Engineer: An arginine on one of the target's helices sits ringed by the binder's acidic side chains. The target is an HTH merR-type domain-containing protein from Actinomycetota, and the binder is an antibody Fv.

Target: MVEVKVADGLTVGQVAEASGVAASAVRFYGQHGLISSVRTSGNQRRFGPDAACRVKVARVSQRIGLTVAEVAAVLAELPSDPTPADWGRVHDALVAEAEARIGDLRTQLQLLSSGELLCQL

Starting Fv: VH: QVQLVQSGAEVKKPGASVKVSCKASGYTRHKGDMHWVRQAPGQGLEWMGYINPDLRSKKYNEKFKGKATMTSDTSASTAYMELSSLRSDDTAVYYCARSLDEESLHMGYWGQGTTVTVSS VL: DIVMTQSPSTLSASVGDRVTITCKASQSIEDDLAWYQQKPGKAPKLLISDASTLQSGVPSRFSGSGSGTEFTLTISSLQPDDFATYFCQQLEDFPYTFGQGTKLEIK

The predicted pose of the binder on its target:
């Protein structure tokens, strides 16, 4: 068993590497409370063990088309130390949102294909 | 590309208030943080705070709490900063600056600056 | 407050010179540092983010390096257009403080 360090948490760099986003985005998420962080005695940010997952969710959500504000609302439903059921609810919410956006795009495509002039839609 | 256009220069007497506007234009889905920065004549830059209306978040430099009030009108894509109880040492150029994108802290887009002169 | 100290305050150099400006933080800011250029009467222009990331449209003669508490901005071959004042800014913790500035004068 490797000796476990006192729960210093993950660094900005570690979260960035594990989630595949730039360090600046991790800092932005921390500044706005989308992921929880604390500061060490040296004033360095440290993140909880679920931070990389929260960042991945934020990234997927933005690729679906959610704004950062919408992502913040989705992540706000997660408690500290989320259970698999908690993650499941977020998953279901994102699937529902993606499906709604697909439906909206199909509706817009049907309108564009209707033969109507753009200014009459 | 984002363009920030600020309101025109103001001349005020001590004790008055001034409200500087910063209108953002350009194609963007996200607004990001809007910062305010001042520069007194011949001096360096001083961060005053930011507002992010989408995240309902704002933060003031403690030096400017009680002096500055940041607000926004999302429908007009305009941020405001009001300075109260003006003194001669509030004379400065006031800049708005927006983050590079929705997820960035870096101030990549700057308004042209608004000169506020406080004199009797 | 994290204090950002730039050196030198004023720098005179000739076209073609290699110029280095230093910024020192009073405590570690990791790589959360930006560099700006400001010409007289103009707003600052972001040159470098995250200590070393060159912004789009900024000439490649500009580069940044450093982490922790010491950072440098380098102009590899000074051009007449580079005559300006340069500021660093930390974005690690509130308030997001700037250095006092370095005025670059061309001889």

Analyst: That is R27. Binder residues carry HC or LC for heavy or light chain, target residues have no prefix, and numbering is sequential along each chain. All structures and binding outcomes here are computed predictions, not measurements.

Engineer: With the starting Fv as the baseline, what does HC D33L/E103Q/H106E do?

Analyst: It underperforms badly in silico. In the baseline, HC D33 hydrogen-bonds to H32, HC E103 to Y29 and Q62, and HC H106 grazes S24. The variant has no reliable pose, so the responsible mutation is unclear.

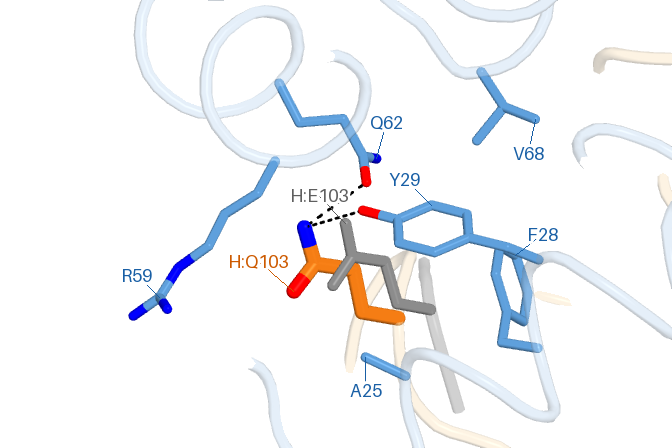
HC E103Q near F28, Y29 and Q62, with the old side chain gray, the new one orange and target residues blue. Here and below, any dashes link polar atoms that lie close in one sampled model; some don't hold up in repeat predictions, and the text doesn't count them.

Engineer: And HC H30L/D33Y with LC F94T?

Analyst: Predicted binding falls sharply, and the complex cannot be placed with confidence. HC H30 has no stable contact to lose, so the likelier costs are the acid facing H32 and the LC F94 ring against Q31.

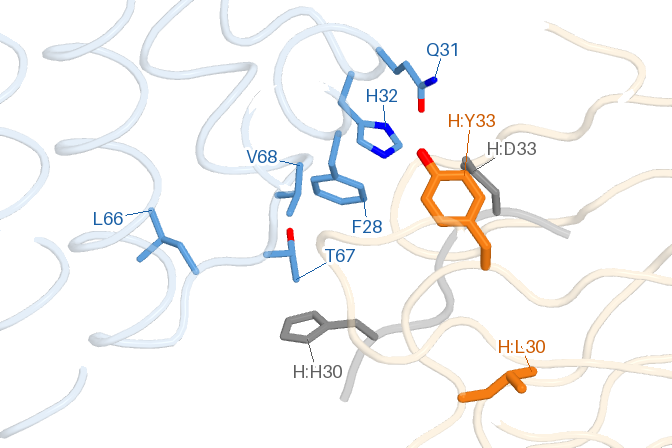
HC D33Y and H30L near F28, H32 and T67.

Engineer: What about HC H30Q/N52G/E103F/H106T?

Analyst: This variant greatly underperforms in silico, with no dependable pose. HC N52 and HC H106 only brush the target in the baseline. Phenylalanine cannot make the side-chain hydrogen bonds of HC E103, which may contribute.

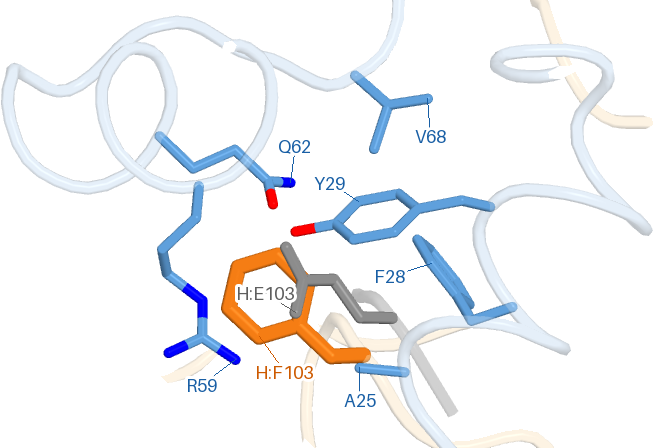
HC E103F near F28, Y29 and Q62.

Engineer: How does HC D54H fare alone?

Analyst: It is predicted to diminish binding. This CDR-H2 aspartate only skims A69, and the variant's pose is uncertain, so the contacts don't explain the loss.

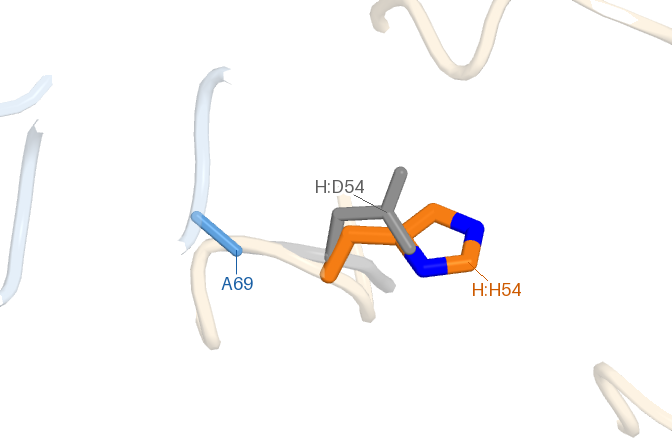
HC D54H beside A69.

Engineer: What of HC R29Y/S57L with LC Q27T/Y96N?

Analyst: It roughly matches the baseline in silico and is not kept. Hydrogen bonds to the G65 backbone, H32 and Q31 go, while LC T27 gains one to the G42 backbone and HC E103 pairs with R59. Gains and losses may cancel.

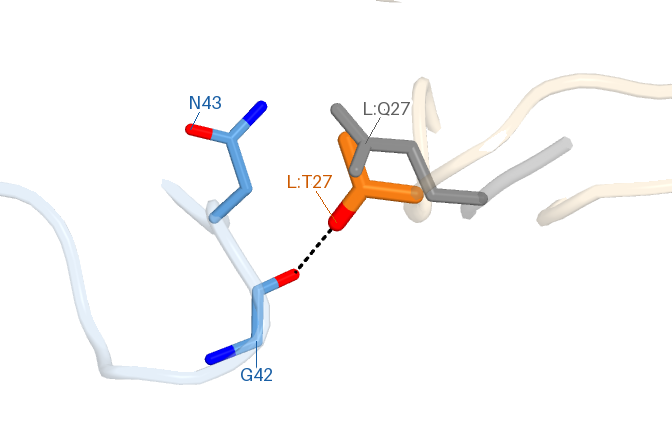
LC Q27T beside G42 and N43.

Engineer: And HC L105I with LC E92R/Y96W?

Analyst: That combination underperforms in silico. LC E92 in CDR-L3 forms salt bridges with R27 and R39, whereas arginine puts a like charge beside R27, a plausible penalty. Q31 also loses its hydrogen bond from LC Y96 and its packing with HC L105.

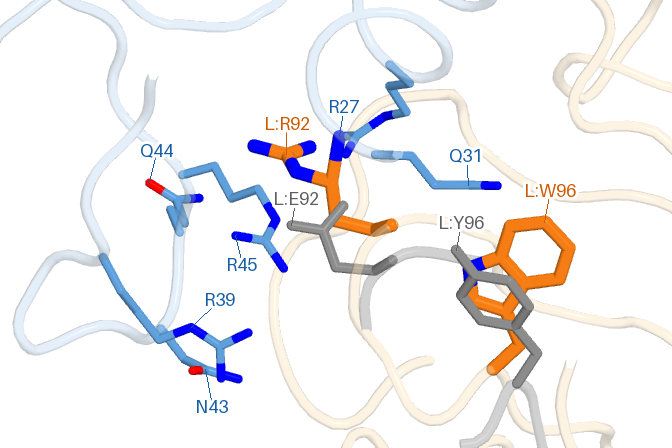
LC E92R and Y96W near R27, Q31 and R39.

Engineer: What happens with HC E102Y/L105W and LC D31Y?

Analyst: These mutations are predicted to diminish binding. They replace a hydrogen-bond partner of the V68 backbone, a leucine against R27, F28 and Q31, and an acid paired with R27. The aromatics may be too bulky, but no trustworthy pose confirms it.

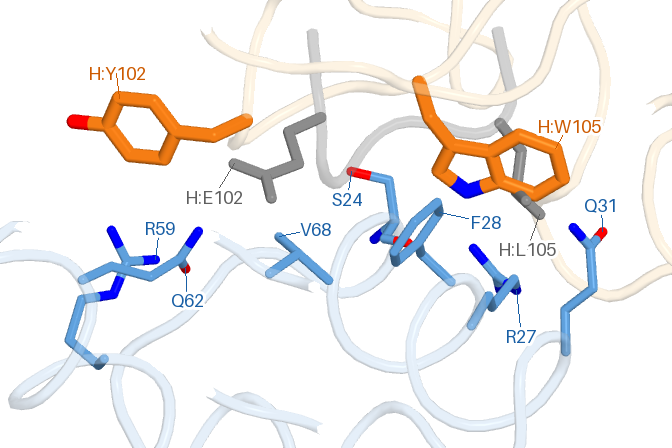
HC E102Y and L105W, overlaid on the baseline's pose, near R27, F28 and V68.

Engineer: How about HC D33I/H106Q with LC D93S?

Analyst: Modelled binding drops steeply, leaving no settled pose. The variant removes both the acid facing H32 and LC D93, which pairs with R39 and hydrogen-bonds to N43. Either loss could matter.

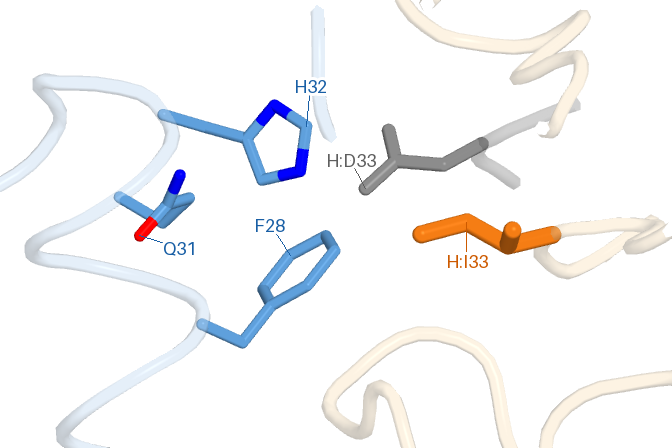
HC D33I near F28, Q31 and H32.

Engineer: What does LC D32A do alone?

Analyst: It outperforms the baseline in silico and replaces it. This CDR-L1 position gives up a salt bridge but still rests against R27. Elsewhere, HC H106 and the HC L105 backbone gain hydrogen bonds to S24, and LC E30 pairs with R46. Perhaps thinning the crowded acids lets the loops settle better.

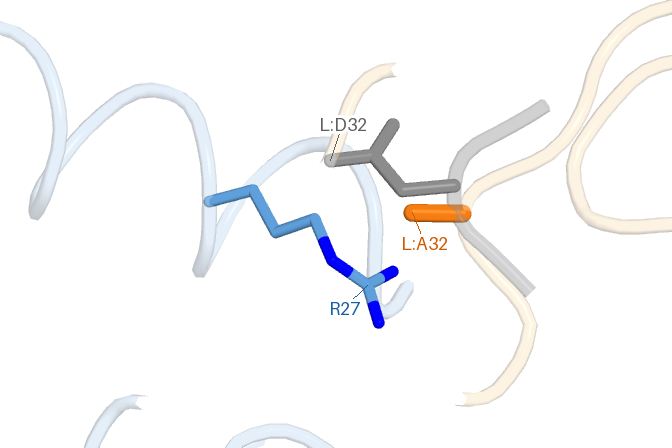
LC D32A beside R27.

Engineer: And HC H30N with LC A32D/D93N?

Analyst: In silico, it underperforms by a wide margin. The restored aspartate regains R27, but the new hydrogen bonds to S24 vanish. LC N93 hydrogen-bonds to R39 and N43 yet cannot form a salt bridge, and HC position 30 stays without steady contact. Both LC mutations are plausible causes.

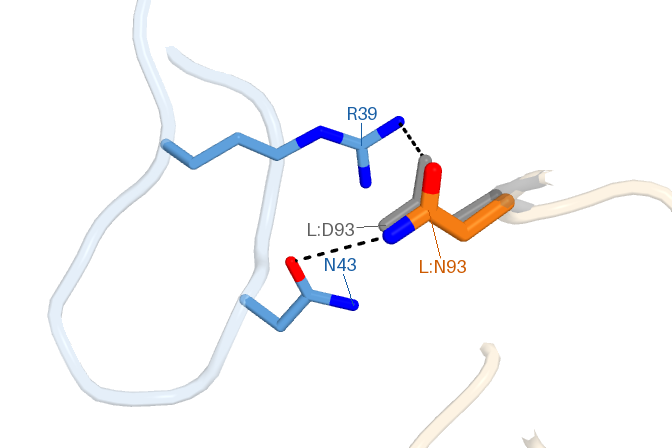
LC D93N beside R39 and N43.

Engineer: What about HC K31L/K58T with LC F94P?

Analyst: This set is predicted to boost binding and becomes the baseline. Neither HC position makes steady contact before or after, and proline keeps the packing against Q31. HC Y50 gains a hydrogen bond to Q31 and HC D54 meets V68, though other contacts with Q31 and H32 lapse. Shedding lysines may suit this arginine-rich site, but no mutation is isolated.

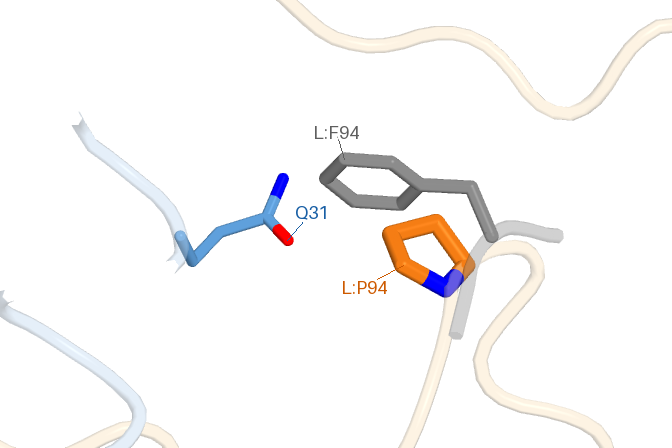
LC F94P beside Q31.

Engineer: How does HC R29G/L55V with LC E30D/E92M compare?

Analyst: It underperforms heavily in silico, without a credible pose. In the baseline, HC L55 lies against H32, L34 and V68, LC E30 pairs with R27 and R46, and LC E92 with R27 and R39. Shorter side chains may not reach, and methionine offers no charge.

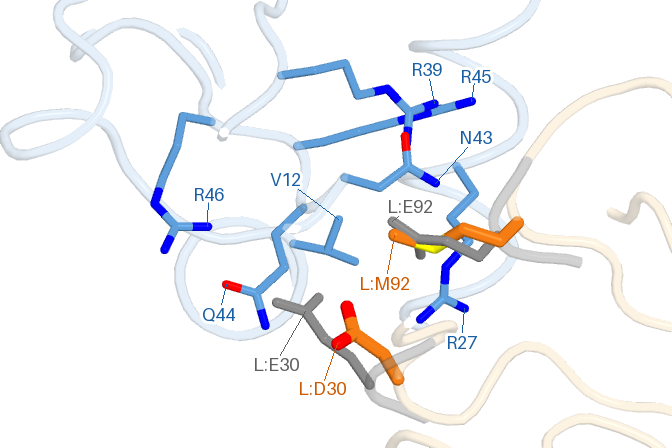
LC E92M and E30D near R27, R39 and R46.

Engineer: And HC D33T/E103R/L105Q?

Analyst: Binding is predicted to diminish. HC T33 loses the hydrogen bond to H32, and HC R103 loses the one to Y29. HC Q105 reaches H32 but leaves R27. The new contacts apparently fail to compensate, and a positive charge may sit poorly near R59.

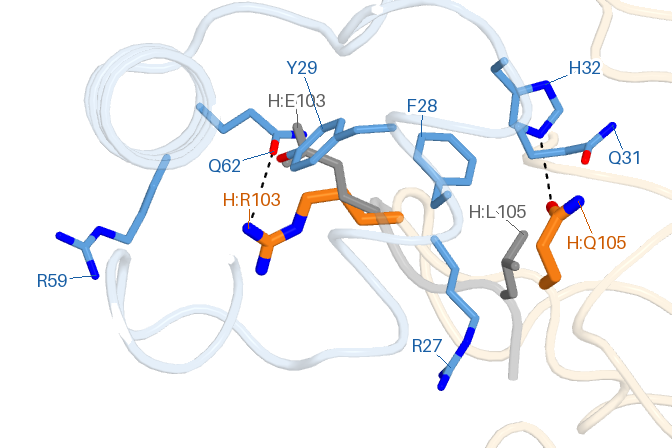
HC E103R and L105Q near F28, Y29, H32 and Q62.

Engineer: What comes of HC M34I/S57D/H106D with LC D31K?

Analyst: It outperforms in silico and is carried forward. HC S57 only grazes H32, whereas aspartate packs against the ring and hydrogen-bonds to it, as suits a histidine. HC D101 also gains a hydrogen bond to Q62, while HC I34 makes no steady contact. HC D106 loses the bond to S24, and LC positions 30, 31 and 92 lose salt bridges to R27. Those look dispensable here, though the credit belongs to the whole set.

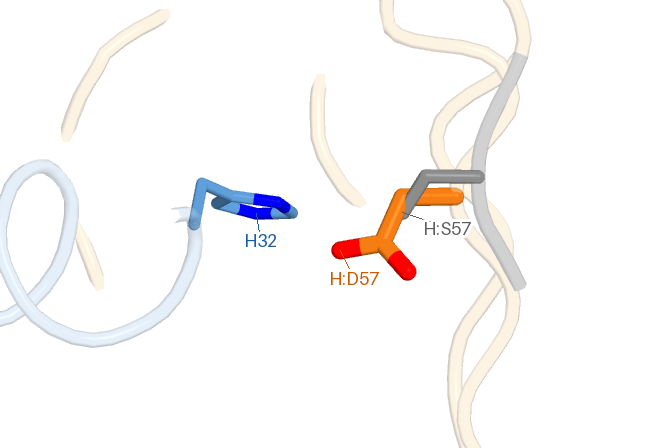
HC S57D beside H32.

Engineer: What about HC L55S/E102L/E103W with LC D50Y?

Analyst: It is predicted to diminish binding greatly. Tryptophan packs broadly, reaching T67 and V71, but loses the hydrogen bonds to Y29 and R59. HC S55 gives up H32, L34 and V68, and LC Y50 trades the R27 salt bridge for contact with A23. HC position 102 stays marginal. Extra bulk seems not to repay these losses.

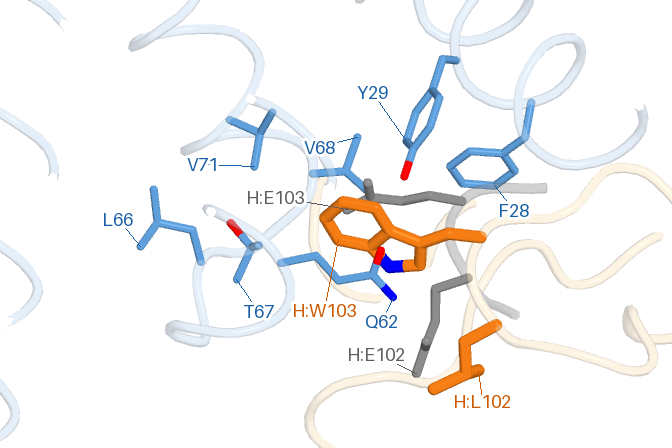
HC E103W and E102L near F28, Y29, Q62 and V71.

Engineer: Which design is best overall?

Analyst: The one carrying HC K31L/M34I/S57D/K58T/H106D and LC D31K/D32A/F94P. It far outperforms the start in silico, with a confidently predicted interface.

Final Fv: VH: QVQLVQSGAEVKKPGASVKVSCKASGYTRHLGDIHWVRQAPGQGLEWMGYINPDLRDTKYNEKFKGKATMTSDTSASTAYMELSSLRSDDTAVYYCARSLDEESLDMGYWGQGTTVTVSS VL: DIVMTQSPSTLSASVGDRVTITCKASQSIEKALAWYQQKPGKAPKLLISDASTLQSGVPSRFSGSGSGTEFTLTISSLQPDDFATYFCQQLEDPPYTFGQGTKLEIK

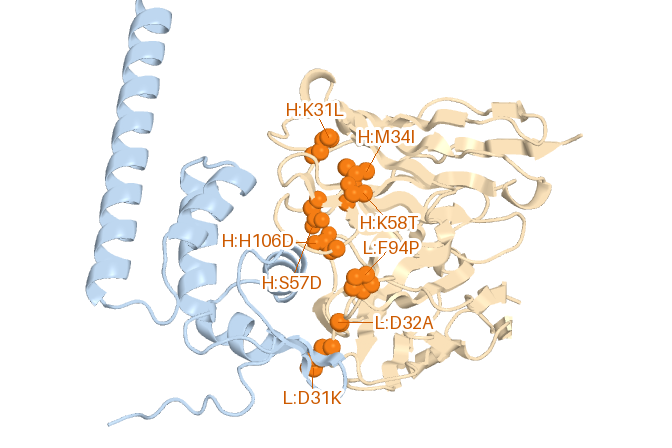
The final complex, with the target pale blue, the binder pale orange and side chains that differ from the start as orange spheres.

Engineer: So what does this target want from a binder?

Analyst: The predictions favor well-placed acids beside moderate hydrophobic packing. In CDR-H3, that means HC E103 lying against F28 and hydrogen-bonding to Y29, with HC L105 against R27 and F28. Around H32, they favor aspartates at HC 33 and 57 and leucine at HC 55, with HC D54 retained nearby. LC E92 and LC D93 supply acids for R39, and LC E30 does so for R46.

At R27, they favor a small residue at LC 32, with LC D50 keeping a salt bridge, over a crowd of acids. They argue against large aromatics at HC 102, 103 and 105, and against removing the acids at HC 33, HC 103, LC 92 or LC 93. Only LC D32A and HC D54H appear alone, so the other preferences are inferred from combined mutations.